# A Minibinder Sheet Against the Excinuclease ATPase Subunit

An isoleucine stands out from a loop of the excinuclease ATPase subunit from Campylobacterales, with a glycine and a serine before it and a methionine after. Nearby, asparagines and lysines give the target a more polar surface. A minibinder of 94 residues meets this site with its β-sheet and adjoining loops.

Target sequence: MKKLVLAIFIAFGFTNLSAKDKILYLPISDVLNSKEAKEALDPNIKLSFGSGTKANIIAKNLQANKKTNSVNKSDEEACKWVLLSALKTFQDRAVKEGGTKVVNLTGYFKKQPYDSKDKFQCAVGSIMAGVTLRGDIAK

Starting binder sequence: EDENEPFFILLISRDGKEARVIALNNVSLDAVRDMIIKAAREFKEILEIPGLSIKQQERLLKQKLDKKFPGRVKEVKVQADDEDEVYYVLIVLN

In silico complex, binder last:
Amino acid sequence: MKKLVLAIFIAFGFTNLSAKDKILYLPISDVLNSKEAKEALDPNIKLSFGSGTKANIIAKNLQANKKTNSVNKSDEEACKWVLLSALKTFQDRAVKEGGTKVVNLTGYFKKQPYDSKDKFQCAVGSIMAGVTLRGDIAK
Amino acid sequence: EDENEPFFILLISRDGKEARVIALNNVSLDAVRDMIIKAAREFKEILEIPGLSIKQQERLLKQKLDKKFPGRVKEVKVQADDEDEVYYVLIVLN
Repeated sequence: MKKLVLAIFIAFGFTNLSAKDKILYLPISDVLNSKEAKEALDPNIKLSFGSGTKANIIAKNLQANKKTNSVNKSDEEACKWVLLSALKTFQDRAVKEGGTKVVNLTGYFKKQPYDSKDKFQCAVGSIMAGVTLRGDIAK
Repeated sequence: EDENEPFFILLISRDGKEARVIALNNVSLDAVRDMIIKAAREFKEILEIPGLSIKQQERLLKQKLDKKFPGRVKEVKVQADDEDEVYYVLIVLN
């Protein structure tokens, strides 16, 4: 049995691609203005979505890939929590690096940039919702 | 939301050889320990069957669990995550 043939068979045998994660585009402001954001996020670390923010960048091209379960939650509620989890990860990194800002926050699902100042992407599957962001730490 | 609905979620590696419980809702680990073990083992075998859709995997896993634990399983859902190379398996209980 050739290794290439076995690898192809295994890949086909396990490739039941669930191509049905739907991508939602949701308002960032609805999450950032929420009560949950006030409780979860550090008010001392500013967050700025979209490319082109002028800032003193001290760490660049960081990434967060976060998931949360969406069972018995609306898509919007699950996506709110997973965005907050990703943003908190960036804020914690900013504190660790000695920064005061997270800037140039952009989506990065499947290595495809999504550059928006007002919307974020959220991939919603039947069990888990996810957010992938890139961003920079600044002072 | 139905906060009282009992369920658990397994995170299962791409090859099915490793499984972790990542959520327990309104159930204790002790109450579902045998079901977790059975579900992880059966899902590993299901992953060895080529060409199954997600829906077919859900149905087959539910059939196997219903046989061992009659009346206990309300629903099985499966979600593949190709980026993280894992499967999520949701077992909702009656």

All structures and effects here are computed rather than measured, each outcome resting on how a predictive model rates the interface.

In the starting design, binder residues I9, K77, Q79, Y88 and L90 surround that isoleucine, the target's I127, while the binder's D81 and D84 pair with target K67. Every change is made in the binder, and each mutant is compared with the current lead, initially the starting design.

## The sheet around target I127 and its outskirts

As for E1T with Y88V, the binder is predicted to end up binding far worse. In the current lead, Y88 on strand 4 rests against target I127 and M128, whereas the terminal E1 only grazes target N72. The mutant cannot be placed on the target with confidence. Valine is too short to cover the same nonpolar surface as an aromatic ring, which makes Y88V the likelier cause, although the changes are not separated.

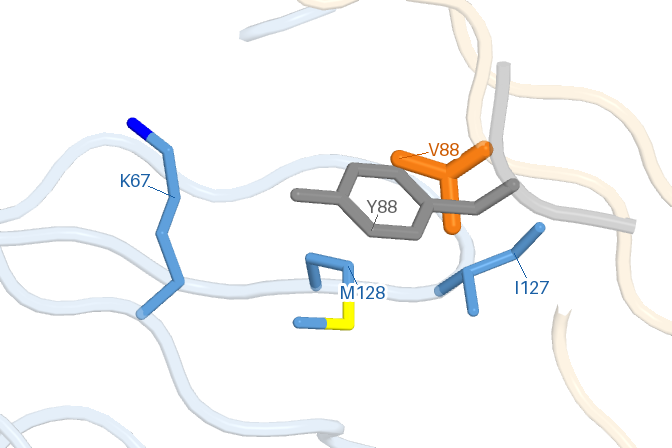
Y88V, with the old side chain gray, the new one orange, and target K67, I127 and M128 blue. These views use one predicted model apiece and draw its polar contacts as dashes; the description keeps to bonds found in a majority of the models.

For the I54V and Y87M mutant, the modelled interface binds much as before, and neither change is kept. Position 54, in the binder's second helix, exchanges a glancing contact with target S18 for packing against L17. Position 87 has no steady partner in either form. The binder moves, and its E83 loses a hydrogen bond to the backbone of target K110, at no evident net cost.

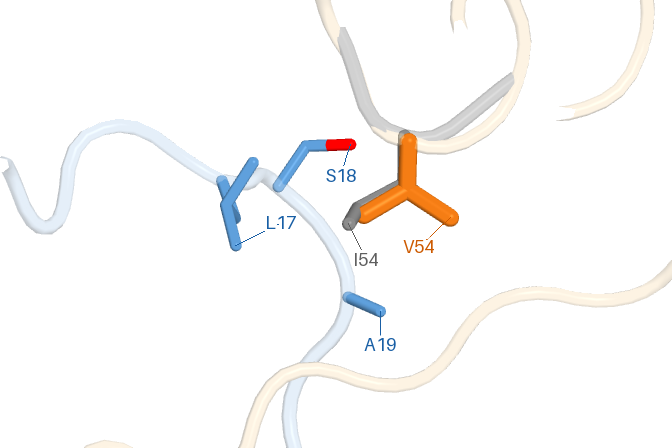
I54V near target L17, S18 and A19, with the old binder laid onto the new pose.

Applied together, K77M and Y87N are predicted to be detrimental to binding, and both are dropped. Methionine at position 77, on strand 3, lies against target I127 as the lysine does, and position 87 still makes no lasting contact. The binder settles differently, but these contacts do not explain the loss.

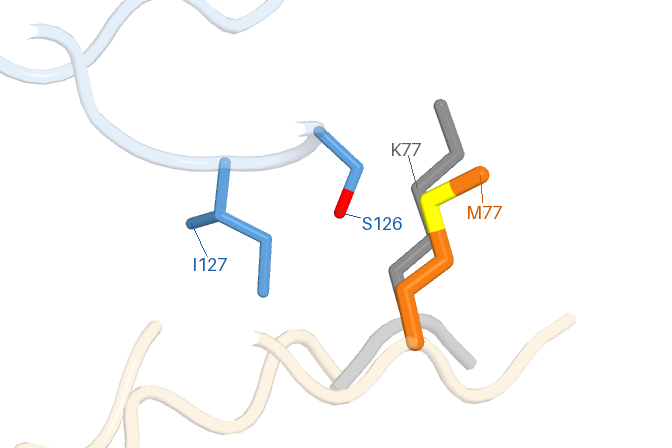
K77M beside target S126 and I127.

## Strand 3 and the loop that follows

Owing to E83Q, the complex is predicted to strengthen, and this mutant becomes the current lead. The glutamate in this binder loop offers only a hydrogen bond to the backbone of target K110. In an adjusted pose, glutamine retains that bond, adds others to target N65 and T132, and nestles against F109 and K110. An amide can donate as well as accept hydrogen bonds and is easier to bury than a carboxylate, which probably suits this partly polar niche.

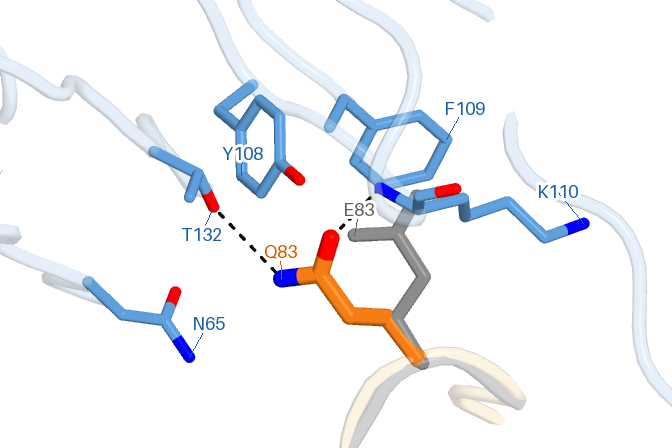
E83Q among target N65, F109, K110 and T132, with the old binder laid onto the new pose.

With D15Q and V78N, the binder is expected to hold the target about as before, so the current lead stands. Loop position 15 gives up faint contacts with target G13 and F14, while position 78 on strand 3 skims S126 and I127 with either side chain. Binder Q79 gains a hydrogen bond to target D21 without apparent benefit. Both changed positions seem peripheral.

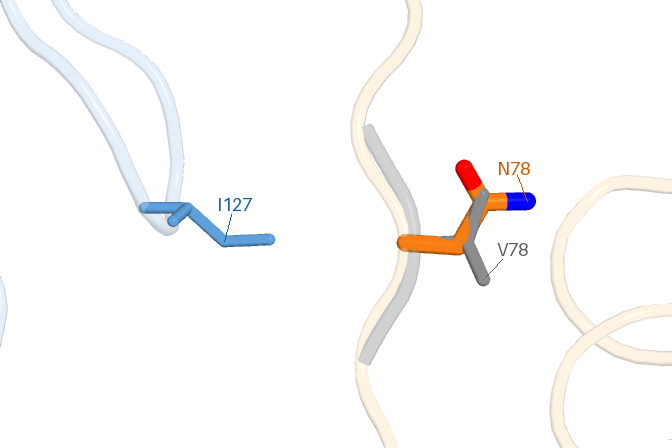
V78N near target I127, with the old binder laid onto the new pose.

As for L24I with D81M, predicted binding ends up worse, and the pair is set aside. Position 24 on strand 2 has no steady contact before or after. Binder D81 on strand 3 forms a salt bridge with target K67, despite lying near the like-charged target D21. Methionine leans on K67 but cannot pair with its charge, and binder Q83 loses its hydrogen bond to target N65. These polar losses plausibly outweigh any relief from repulsion.

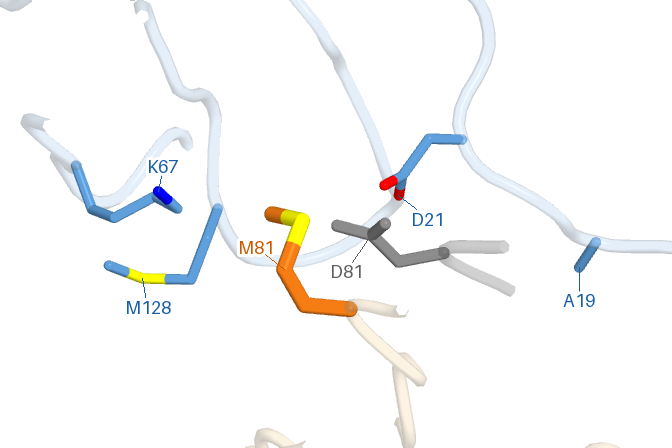
D81M beside target D21, K67 and M128.

## The amino terminus and the face of the sheet

For the F7H and R14V mutant, the computed interface binds about as well as that of the current lead, which is retained. F7 on strand 1 packs against target V71, whereas histidine only brushes N69, V71 and N72. Loop position 14 loses marginal contacts with target T15, N16 and L17. Small rearrangements may compensate: a backbone hydrogen bond to target N72 passes from binder D2 to E3, and binder Q79 reaches target D21, although binder I9 leaves target N69.

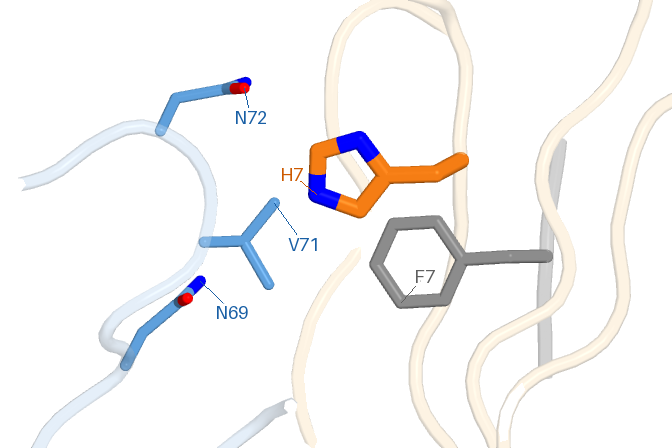
F7H facing target N69, V71 and N72.

Applied to the current lead, D2L and D81V are predicted to harm binding and are not carried forward. Position 2 trades its backbone hydrogen bond to target N72 for nonpolar contact with V71. Valine at 81 scarcely reaches target K67, and binder Q83 again parts from target N65. New contacts from binder A80 and D82 to target L17 do not make up the difference. Both D81 mutants point to the salt bridge, though neither isolates it.

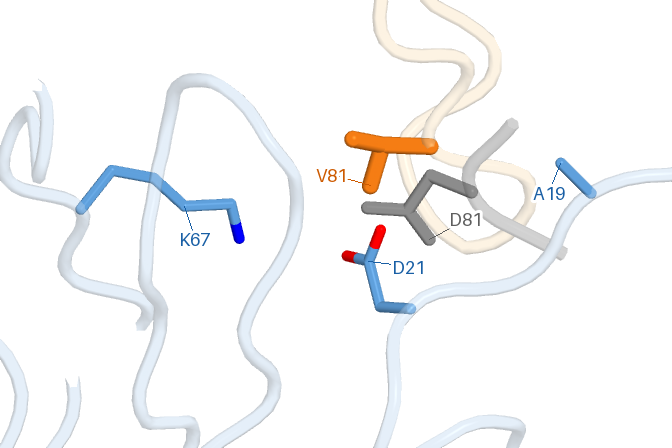
D81V near target A19, D21 and K67.

Owing to D2T and Y88K, the modelled complex weakens greatly, and the mutant is discarded. No reliable pose remains in which to follow the contacts of position 2 with target N72, or of position 88 with target I127 and M128. Lysine is long, but flexible and charged. Taken with the valine mutant, this suggests that the patch prefers a broad ring at 88, with the caveat that each mutant carries a second change.

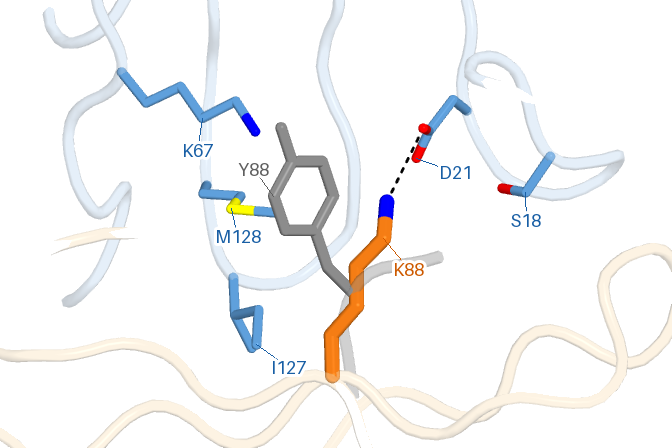
Y88K with target D21, K67, I127 and M128.

## Strand 2 and the target strand bearing N65 and N69

With K17E and A23Y, the binder is predicted to bind more avidly, and both changes enter the current lead. Alanine at 23, on strand 2, has no steady contact, but tyrosine reaches target N69 and M128. Loop position 17 lets go of target F12, while binder E1 settles against target N72. Extending the packed surface around M128 is an attractive explanation, though K17E may share the credit.

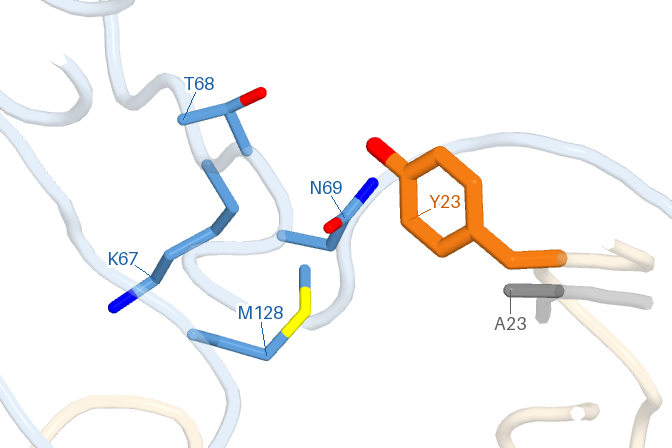
A23Y beside target K67, T68, N69 and M128.

As for R20H with D84L, the binder ends up far worse in predicted binding, and neither change survives. R20 on strand 2 has no regular partner on the target. D84, in the loop after strand 3, hydrogen-bonds to target N65 and forms a salt bridge with K67. Leucine can do neither, and the mutant's placement becomes uncertain. Loss of the carboxylate is the more direct explanation, but R20H could also disturb the binder.

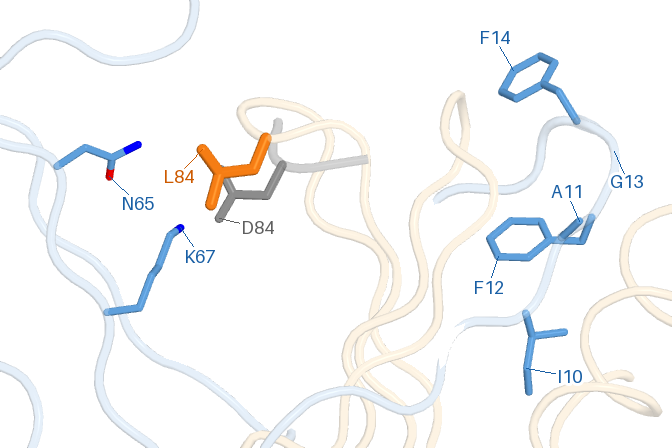
D84L with target N65, K67 and the stretch from I10 to F14.

For the Y23T and V86D mutant, the interface is computed to bind far worse, leaving the current lead in place. Threonine hardly reaches target N69 and loses M128, while position 86 on strand 4 has no steady contact either way. As the binder shifts, its D82 loses a salt bridge to target K110 and its Q83 a hydrogen bond to N65. The missing ring probably matters, and aspartate, a poor strand former, may also unsettle the neighboring loop.

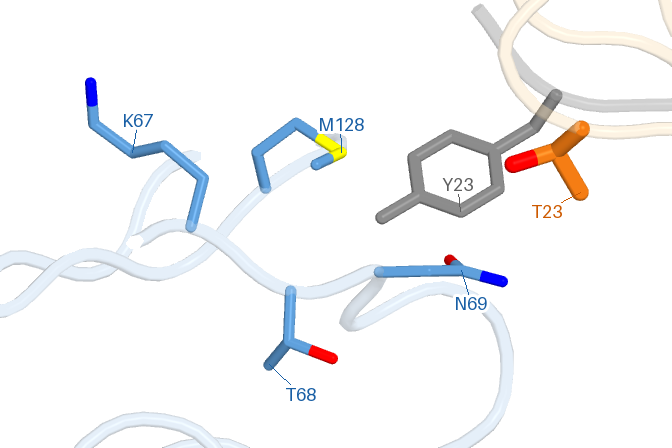
Y23T beside target K67, T68, N69 and M128.

## Polar contacts at the center and rim

Applied alone, Q79N is predicted to be highly detrimental to binding and is rejected. Q79 on strand 3 lies against target G125, I127 and M128 and hydrogen-bonds to the backbone of S126, I127 and M128. Asparagine keeps only the packing against I127. It carries the same amide on a chain shorter by one methylene, so reach appears to be decisive: backbone groups have little freedom to move toward a shorter partner.

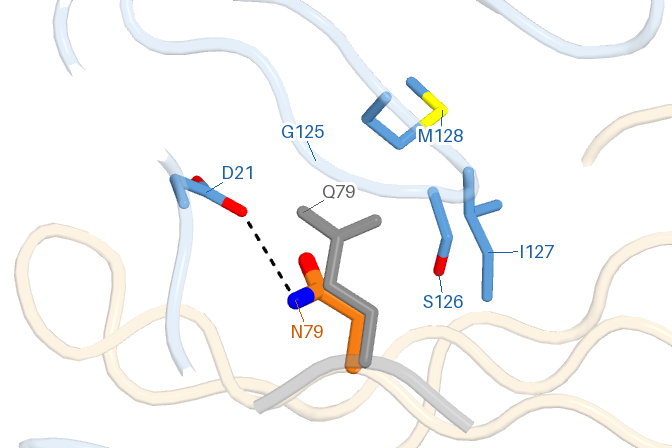
Q79N at target G125, S126, I127 and M128.

Owing to E1N and Q83E, the complex is expected to weaken, and the pair is not adopted. Position 1 loses its contacts with target N72 and K73. Glutamate at 83 keeps target F109 and T132 but lacks the hydrogen bonds to N65 and the K110 backbone. Binder Y23 also slips off target M128, and binder D82 loses its salt bridge to K110. This agrees with the earlier preference for glutamine, although E1N may contribute.

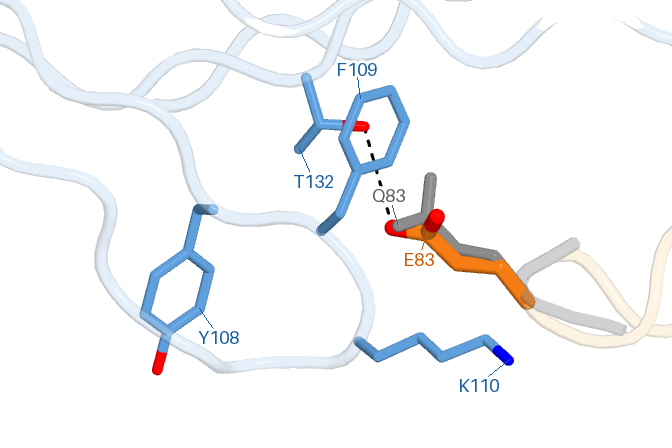
Q83E near target F109, K110 and T132, with the old binder laid onto the new pose.

With A40D and Q83L, the modelled binder holds the target far less avidly, and the current lead stays. Leucine cannot reproduce the glutamine's hydrogen bonds to target N65, T132 and the K110 backbone, and it only grazes these residues and F109. Removing the charge at 83 therefore seems insufficient without polar groups. Position 40 has no steady target contact, but aspartate there might destabilize the binder's first helix.

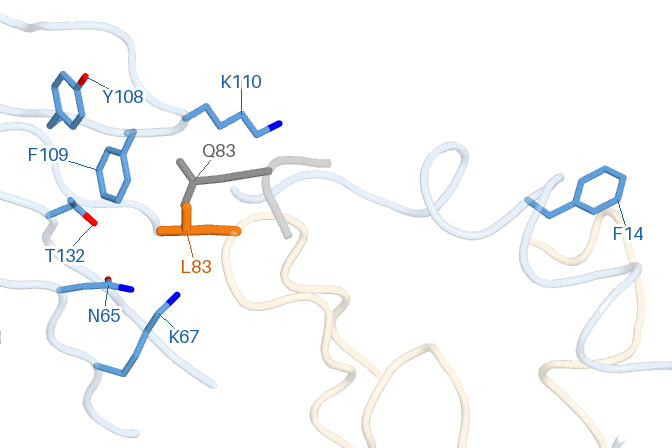
Q83L among target N65, F109, K110 and T132.

As for E1S with F7Y, the binder is predicted to end up binding better, and this mutant becomes the current lead. Tyrosine preserves the ring's contact with target V71 and adds a hydrogen bond to N69, a natural fit where nonpolar and polar surfaces meet. Serine at the binder's terminus hydrogen-bonds to target N72, replacing the glutamate's contacts with N72 and K73. Either change, or both, may supply the gain.

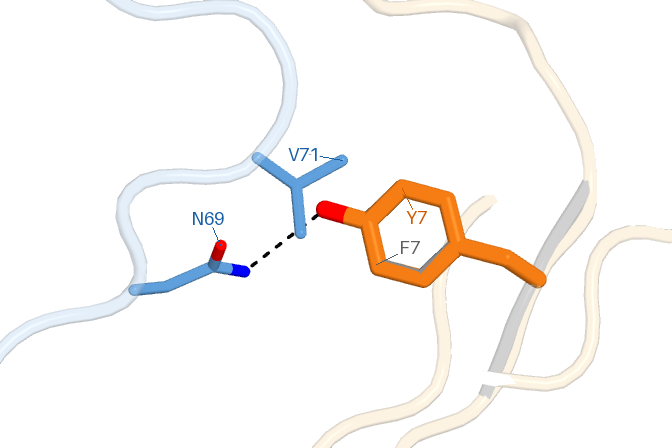
F7Y facing target N69 and V71, with the old binder laid onto the new pose.

For the Q79F mutant, the interface is predicted to bind far worse, and glutamine is retained. Phenylalanine has no side-chain donor or acceptor for the backbone of target S126, I127 and M128, and no trustworthy pose emerges. Despite its hydrophobic neighbors, this spot appears to call for a polar group at a particular distance, which neither a bulky ring nor a shorter amide provides.

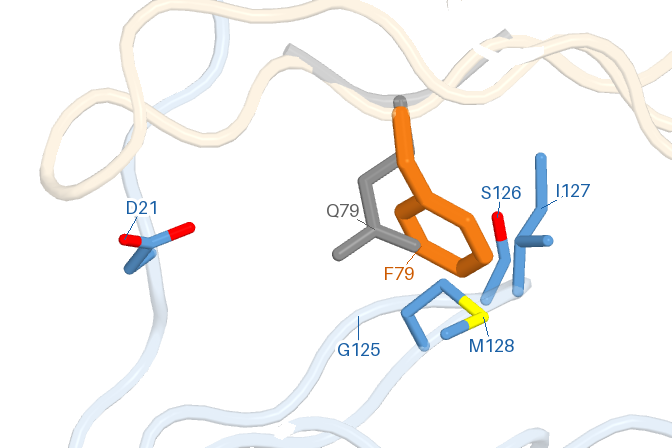
Q79F at target G125, S126, I127 and M128, with the mutant laid onto the earlier design's pose.

## The interface as a whole

The best design carries E1S, F7Y, K17E, A23Y and E83Q. It is predicted to bind far better than the starting design, through a confidently modelled interface.

Final binder sequence: SDENEPYFILLISRDGEEARVIYLNNVSLDAVRDMIIKAAREFKEILEIPGLSIKQQERLLKQKLDKKFPGRVKEVKVQADDQDEVYYVLIVLN

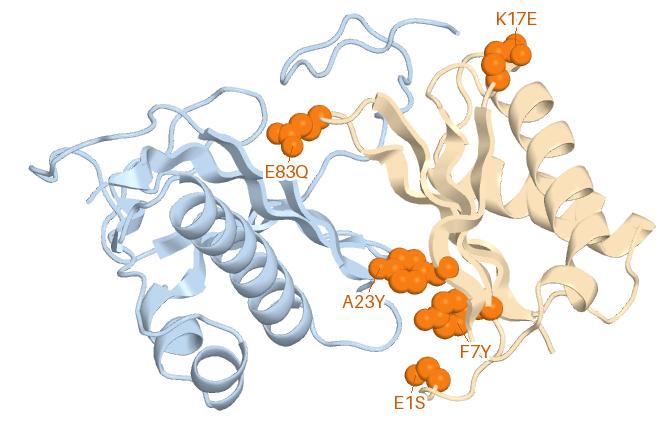
The final complex, with the target pale blue, the binder pale orange, and side chains that differ from the start as orange spheres.

The predictions favor a sheet that encloses target I127 and M128 while hydrogen-bonding to their backbone. Glutamine at binder position 79 supplies those bonds, and single changes to asparagine or phenylalanine are both very costly. Around it, binder I9, I22, K77 and L90 provide packing, and tyrosines at 88 and 23 appear preferable to the smaller or charged residues tried, though that evidence comes from paired changes.

On the polar flank, the predictions favor a neutral glutamine at binder position 83, linking target N65, T132 and the K110 backbone. Paired changes also support aspartates at binder positions 81 and 84, facing target K67. The rim near target N69, V71 and N72 seems more tolerant, with binder Y7 and S1 the best combination seen. The changes to avoid are those that shorten or remove the amide at 79, strip the rings from 23 or 88, restore the charge at 83, or put nonpolar side chains at 81, 83 or 84.